# Editing a nanobody against YlbN

The target is YlbN, an uncharacterized protein from Bacillus subtilis.

Target sequence: MKWTIYQLHQMPKQSFEFDETVELNELTKLNSDIRRISPVRVKGRADIKSKQVSFDFTISGEMLLPCSRTLVDVPYPFEISTKELFIFHHTDDIEDDDVHIVEDDTIDITPIVKEEILLEIPMQIFCESEQEKGAAPQEGKDWQVISEEDKKNQVDPRLAALEKLLKQDDES

Starting nanobody, numbered sequentially rather than by an antibody scheme: QLQLVESGGGLVQAGGSMRLSCAASGSLSLKAAGWHRQAPGKQRELVAAIAGGATAYDDSVKGRFTISRDNTKNTVYLQMNSLKVEDTAVYYCARLYLLLGRPGYWGQGTQVTVSS

Backbone model:
């Protein structure tokens, strides 16, 4: 979901609403727990100013995630609300390097949409039988064996990304 | 405006404990957030981070500091135990953008001073 600064400044009301559906199947490569993801609806509003644009939007869809114990696919619906600020004119008053600074005349919210979905994935996914029984016993060893084999060699992508950020500070 | 507000800093004796809080205004998500610190004459450094349910720590604070998040209040905490004089710094909260590989939306900072 991309806009150029020129497109934004041509908007007649200094704001616009959007309601788009995007295919984000690449998320299955970023997190192997995502068996399938539905088309993702991104609905919101952009408020346009001379030097900045703010986006207020919702991200909705459904993932198929494996039950943590049985690896059975569990539907996981999501609806995420967020707000983002993009600055497309550099000023000496910008003291926070972490504000989205637009340097190539294009605003793209797609990476933020992807990240919000990845962060929505719970640490544990319970299948319906576990949810109905609460802390009920596991249903069988076959399910345990499959779960253990599939998860033994996986690194949580969120943990890996956090460790990378920590190492960047150590190198300075 | 999207802002983060830190609180809970102050003066504490070595060996003591302190809890910092970070609250976001509006709908700014703190599902990925970090606590950074800047000692006098040093660069700002990431010391604790959270993303969803995953957490990570700098070796200098591991086992002493705990980052946590309250989804109902959209608030991130840093519990600091067994404080040392070298923990003296301004502590900053920031939202983290993992796919962009950088922090965003800094708070104003809160001073933590550990006396011997």
């Amino acid at each position: 979901m991309k806009w150029t600064i020129y497109q934004l400044h041509q908007m007649p009301k200094q704001s616009f609403e959007f309601d788009e559906t995007v295919e984000l199947n690449e998320l299955t490569k970023l997190n192997s727990d995502i068996r399938r993801i539905s088309p993702v609806r991104v609905k919101g509003r952009a408020d346009i100013k001379s030097k900045q644009v703010s986006f207020d939007f919702t991200i909705s869809g459904e993932m198929l995630l494996p039950c943590s114990r049985t690896l059975v696919d569990v539907p996981y619906p999501f609806e995420i609300s967020t707000k983002e600020l993009f600055i497309f004119h550099h000023t000496d008053d910008i003291e926070d390097d972490d504000v989205h600074i637009v340097e190539d005349d294009t605003i793209d919210i797609t990476p933020i949409v992807k990240e919000e979905i990845l962060l929505e994935i719970p640490m544990q996914i319970f299948c319906e039988s576990e949810q109905e029984k609460g802390a009920a016993p596991q249903e069988g060893k076959d399910w345990q064996v499959i779960s253990e084999e599939d998860k033994k060699n996986q690194v949580d992508p969120r943990l890996a990304a956090l460790e990378k950020l920590l190492k960047q500070d150590d190198e300075s | 405006q999207l802002q983060l507000v830190e609180s809970g800093g102050g003066l504490v004796q070595a060996g003591g404990s302190m809890r910092l809080s970070c609250a976001a205004s509006g709908s700014l998500s703190l599902k990925a957030a970090g606590w950074h610190r800047q000692a006098p004459g040093k660069q700002r450094e990431l010391v604790a981070a959270i993303a969803g349910g995953a957490t990570a720590y700098d070796d200098s604070v591991k086992g002493r500091f705990t980052i946590s998040r309250d989804n109902t209040k959209n608030t991130v905490y840093l519990q600091m135990n067994s404080l040392k004089v070298e923990d003296t710094a301004v502590y900053y909260c920031a939202r983290l953008y993992l796919l962009l590989g950088r922090p965003g939306y800094w708070g104003q900072g809160t001073q933590v001073t550990v006396s011997s």

All structures and outcomes here are computed predictions, not measurements, and real binding may differ.

## Y97→L

Scoring of the CDR3 edit Y97→L placed it below its parent, the starting nanobody, in predicted affinity. The tyrosine had hydrogen-bonded to target E84 and rested against E84 and H100, whereas leucine kept only H100. Binder R102 and Y105 also lost hydrogen bonds, and binder L2 left target K83, so the cost may have come from this wider loosening.

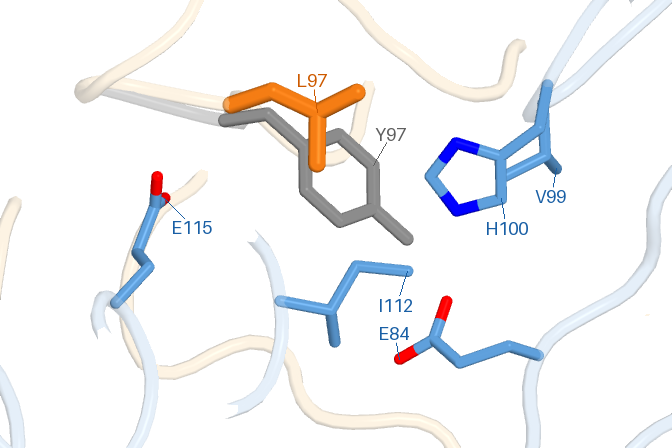
Y97→L beside target E84, V99 and H100, with the old side chain gray, the new one orange and target residues blue. Throughout, dashed lines are the polar contacts of just the one model drawn; the text goes by what most predictions agree on, which may be fewer bonds.

## A54→V

For A54→V in CDR2, predicted affinity was about the same, and the parent stayed. Valine preserved alanine's contacts with target R158 and L159 and also reached M123. There seemed to be room for a larger hydrophobic group here, but little reward for supplying one.

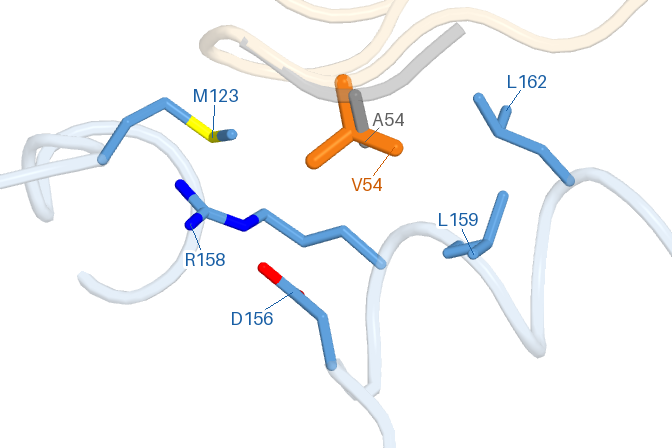
A54→V near target M123, R158 and L159.

## G101→I

With G101→I introduced in CDR3, modelled affinity fell. Glycine had only grazed target L165 and Q168, while isoleucine settled against K164 and L165. Nearby, however, binder L99 lost its hold on target K114 and L118. A bulky, branched residue may have shifted the loop at its neighbours' expense.

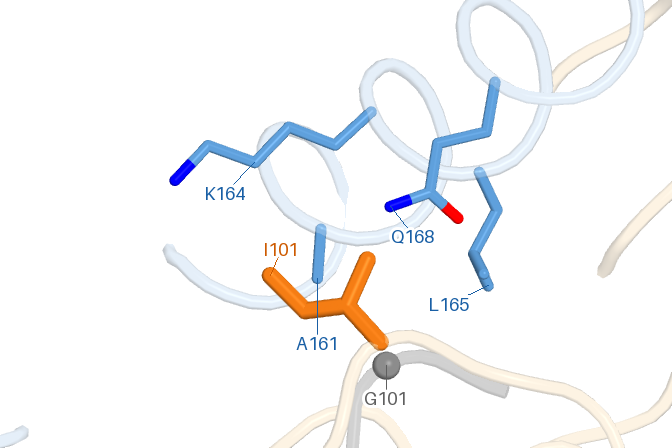
G101→I alongside target K164, L165 and Q168.

## L100→D

The prediction for L100→D in CDR3 put it probably below the parent. Leucine had brushed target H100, P111 and E115. Aspartate sat more closely against P111, but binder L96 and L99 each lost hydrophobic contact. Placing a negative charge near target E115 could have been unfavorable too.

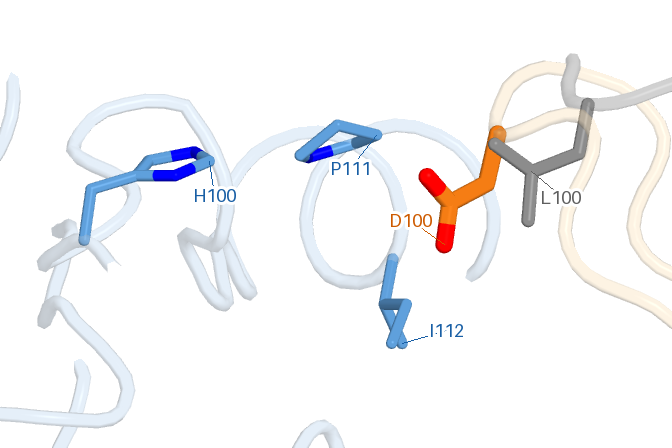
L100→D with target H100, P111 and I112.

## A32→I and L98→R

For A32→I in CDR1 together with L98→R in CDR3, expected affinity was greatly diminished. In the parent, A32 lay against target L119, while L98 touched target E115 and A161 and made a backbone hydrogen bond to E115. The variant could not be placed reliably on the target. Crowding at 32 or charge at 98 might explain this, but the pair did not separate them.

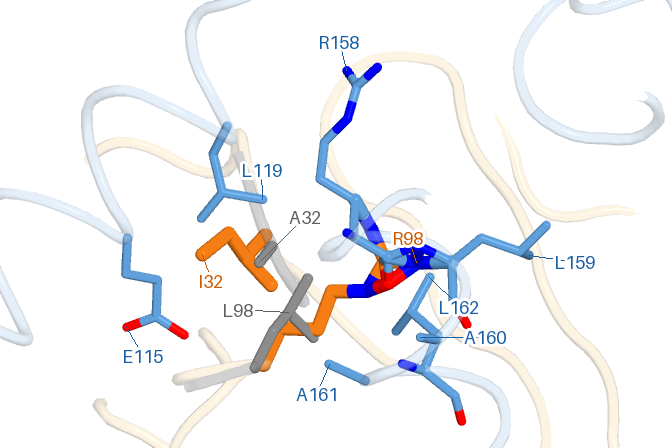
A32→I and L98→R among target E115, L119 and A161.

## L98→N and Y105→V

With L98→N and Y105→V introduced in CDR3, predicted affinity fell steeply, and no dependable binding arrangement emerged. Asparagine put a polar group where leucine had met target E115 and A161. Valine lacked the hydroxyl of Y105, which had hydrogen-bonded to target E84 and the backbone of L85. Either change, or both, could have been responsible.

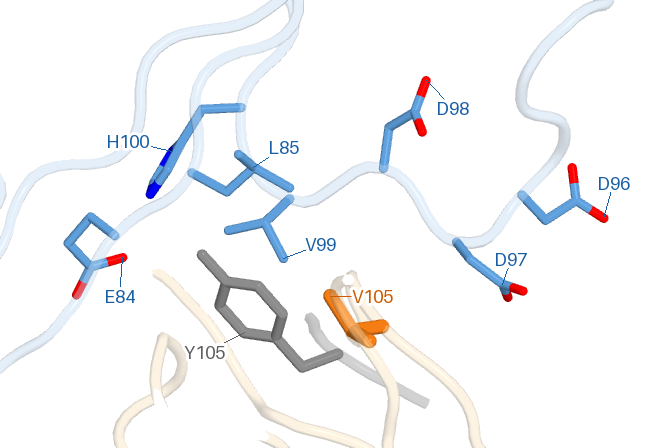
Y105→V, one edit of the pair, near target E84, L85 and V99.

## R95→N

Scoring of R95→N in CDR3 placed its predicted binding below the parent's. Arginine had formed salt bridges with target E84 and E116, linking a strand to a helix. Asparagine made no lasting contact, presumably because bridging these acids takes both length and positive charge.

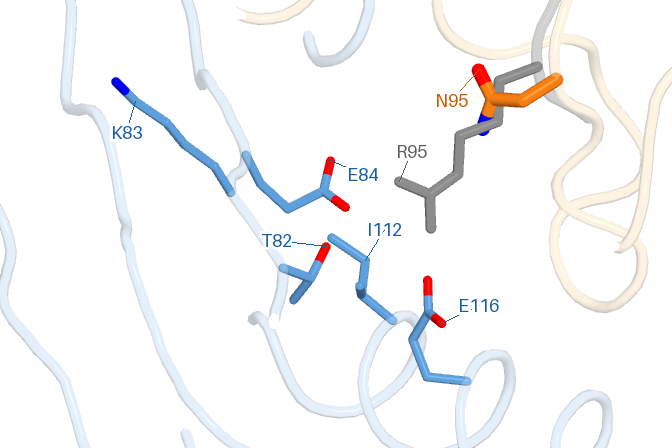
R95→N with target T82, E84 and E116.

## A32→Y and G104→V

For A32→Y in CDR1 paired with G104→V in CDR3, computed affinity was far lower than the parent's. A32 had rested on target L119 and G104 had skimmed target D98, but the new complex was too uncertain to read contacts from. Both edits enlarged very small residues, so a clash or a distorted loop was plausible at either site.

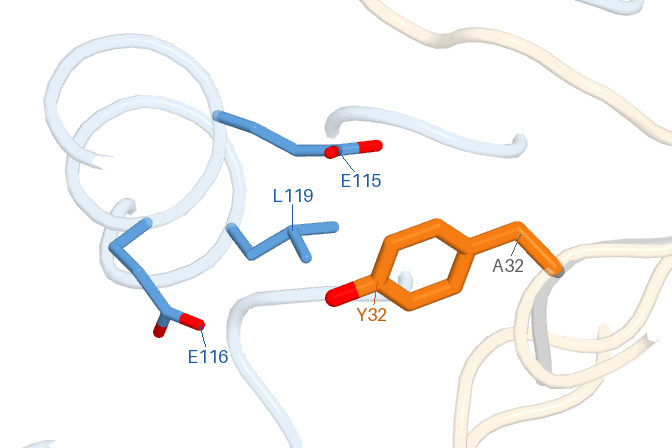
A32→Y near target E115, E116 and L119, with the old binder laid onto the new pose.

## L98→K

With L98→K introduced alone, predicted affinity fell sharply, leaving no trustworthy placement of the binder. Editing this CDR3 position was therefore enough to cause a large loss. Arginine, asparagine and lysine had now all appeared here in much poorer variants, suggesting that the space by target E115 and A161 suits a hydrophobic side chain despite the nearby acid.

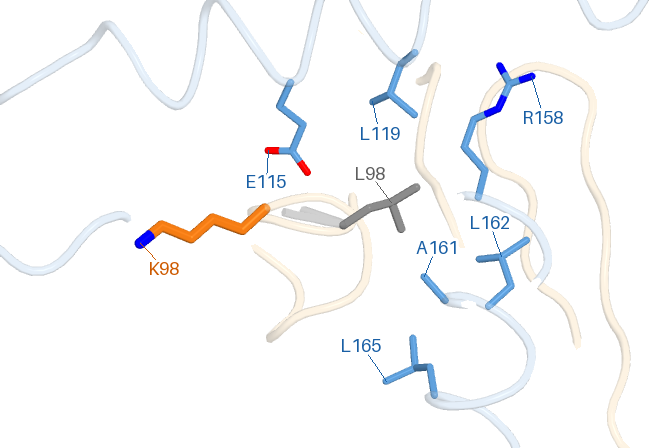
L98→K surrounded by target E115, L119, A161 and L162.

## G101→S

The prediction for G101→S in CDR3 put it level with the parent, and the variant was set aside. Serine, like glycine, made only glancing contact around target L165 and Q168. Elsewhere, binder R44 gained a salt bridge to target D97, while binder Y105 lost hydrogen bonds. A small residue seemed easier to accommodate here than isoleucine.

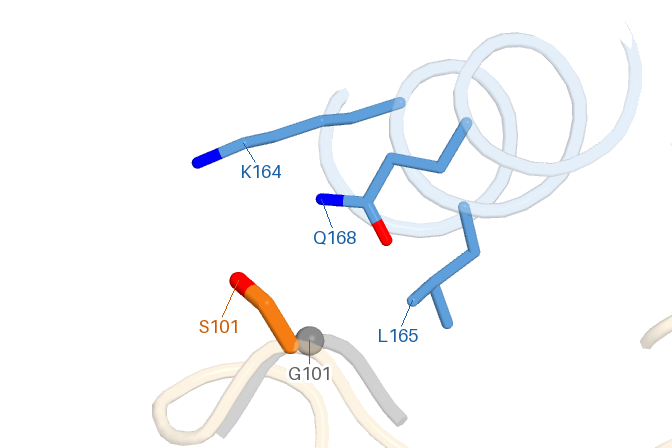
G101→S beside target K164, L165 and Q168.

## P103→S

For P103→S in CDR3, predicted affinity improved, and this variant became the parent. Proline had made no consistent contact, and serine only brushed target D97, which also gained a salt bridge from binder R44. That bridge had appeared in neutral variants too, so the contacts did not explain the gain well. Removing proline's backbone constraint may have let the loop settle better.

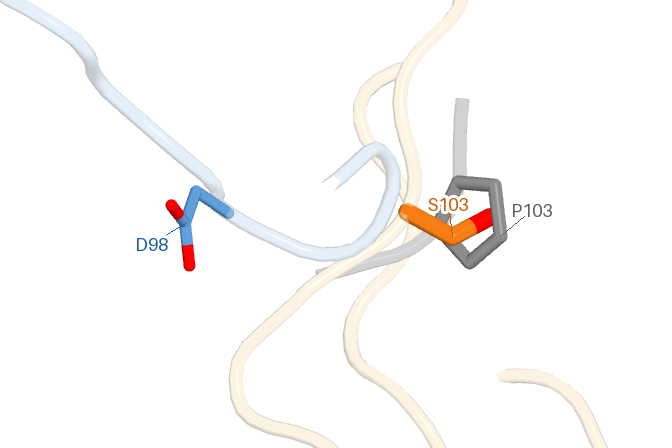
P103→S with target D98.

## Y97→Q

With Y97→Q introduced into the new parent, modelled affinity fell. Tyrosine had hydrogen-bonded to target E84 and lain against E84, V99 and H100, whereas glutamine merely grazed E115. Binder L2 also parted from target K83 and E84. A flexible polar side chain was apparently a poor substitute for the ring's packing surface.

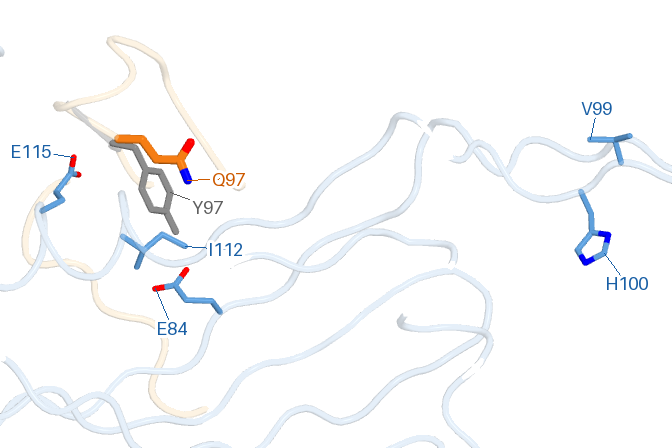
Y97→Q among target E84, V99, H100 and E115.

## A49→F

Scoring of A49→F in CDR2 placed it below the parent in expected affinity. Phenylalanine kept alanine's contact with target L162 and added L165. However, binder L46 lost target L166, and binder A51 traded target L162 for R158. Although its chemistry matched this leucine-rich surface, the ring may have been too large to fit without displacing its neighbours.

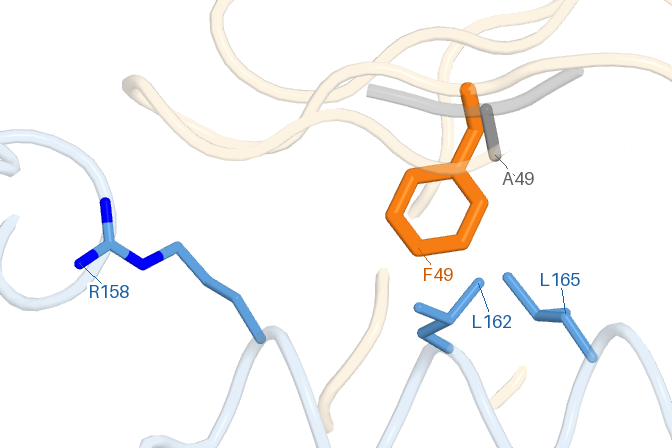
A49→F facing target R158, L162 and L165.

## L96→Y

For L96→Y in CDR3, predicted affinity was roughly retained, and the parent stayed. In that parent, leucine only skimmed target E115, L162 and L165. Tyrosine engaged L165 more fully, but binder L46 lost its backbone hydrogen bond to target D169, among other shifts. The gains and losses may have cancelled.

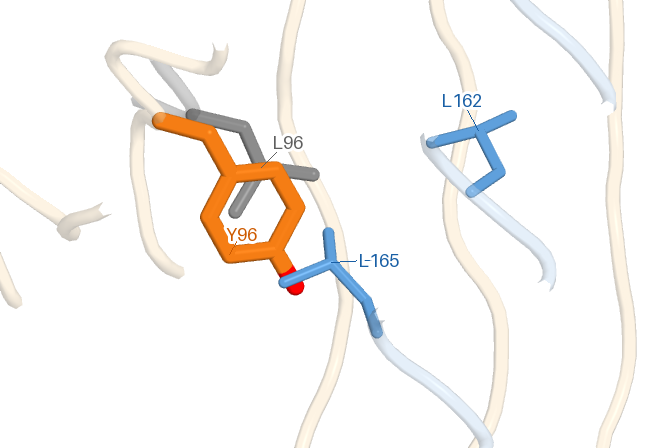
L96→Y next to target L162 and L165.

## Y97→L on the P103→S parent

With Y97→L introduced again, now alongside S103, computed affinity rose slightly, and the edit was carried forward. Leucine kept contact with target V99 while giving up tyrosine's contacts with E84 and H100. Binder L99 lost target L118, but the earlier losses at binder L2, R102 and Y105 did not recur. Perhaps the serine-containing loop absorbed the change more easily, an example of how an edit's effect can depend on its parent.

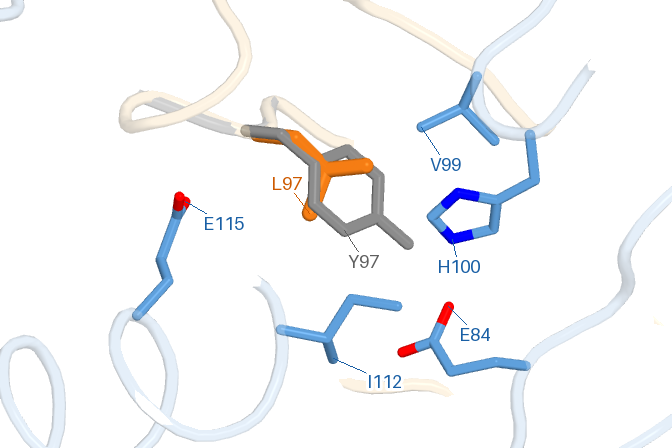
Y97→L in the S103 background, with target E84, V99 and H100.

## K31→F

The prediction for K31→F in CDR1 put it far below the parent. Lysine had formed salt bridges with target E116 and E120 while lying against L119 and E120. With phenylalanine, no reliable complex was found. A ring can offer packing but no positive charge, which this acidic stretch of helix probably needed.

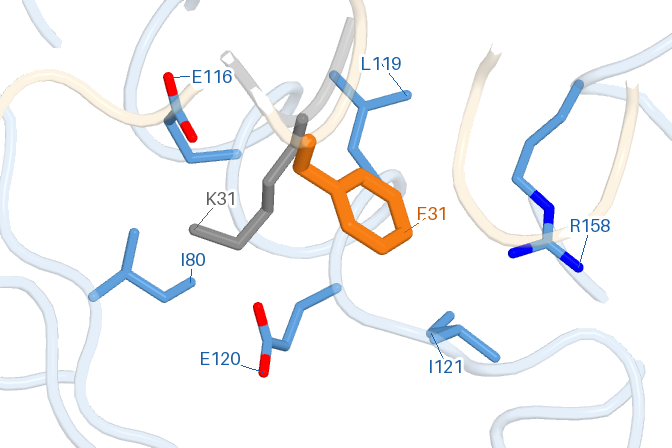
K31→F near target E116, L119 and E120.

## L99→Y and G101→S

For L99→Y combined with G101→S in CDR3, predicted affinity improved, and both edits were kept. Leucine had touched target K114 and E115. Tyrosine retained the packing and backbone hydrogen bond with E115, exchanged K114 for P111 and I112, and added a hydrogen bond to target H100. Serine just reached target L165, where glycine had made no stable contact.

The new contacts, and the earlier neutral result for G101→S, pointed toward tyrosine. It was never tried alone, however, so the gain belonged to the pair.

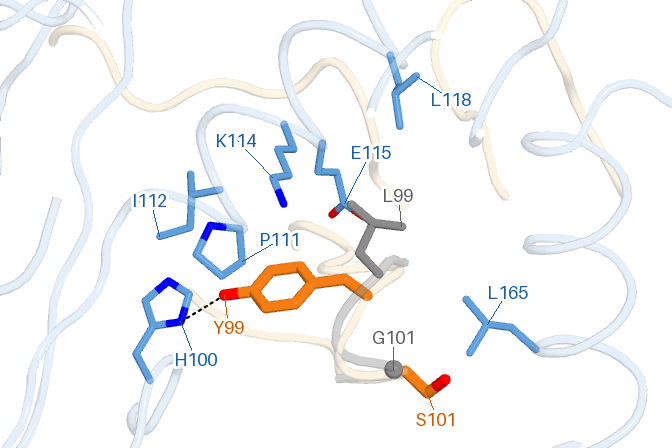
L99→Y and G101→S with target H100, P111, I112, E115 and L165.

## The resulting design: Y97→L, L99→Y, G101→S and P103→S

The best design overall carried these four edits, all in CDR3. Its predicted binding was far better than that of the starting nanobody, and its interface was modelled with confidence.

Final sequence: QLQLVESGGGLVQAGGSMRLSCAASGSLSLKAAGWHRQAPGKQRELVAAIAGGATAYDDSVKGRFTISRDNTKNTVYLQMNSLKVEDTAVYYCARLLLYLSRSGYWGQGTQVTVSS

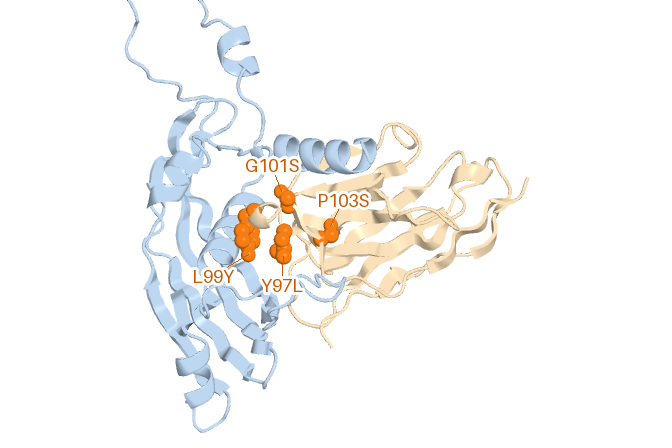
The whole final complex, with the target pale blue, the binder pale orange and side chains that differ from the start as orange spheres.

## What YlbN wants from a binder

The predictions favor long, positively charged side chains at binder positions 31 and 95, where K31 paired with target E116 and E120, and R95 with target E84 and E116. They also favor hydrophobic leucine at 98, against target E115 and A161.

Around these anchors, the preferred design had tyrosine at 99, combining packing with hydrogen bonding, and serines at 101 and 103. It kept Y105, bonded to target E84 and the L85 backbone, although that position was never edited alone. Leucine at 97 was slightly preferred to tyrosine only once S103 was present.

Binder L46 and the CDR2 alanines covered the target's helical stretch from R158 to L166, where extra bulk at 49 or 54 brought no predicted benefit. The predictions argue against removing the charge at 31 or 95, making 98 charged or polar, and placing phenylalanine at 49, glutamine at 97 or isoleucine at 101. Aspartate at 100 is probably unfavorable too, and enlarging A32 looks risky, though that evidence came only from paired edits.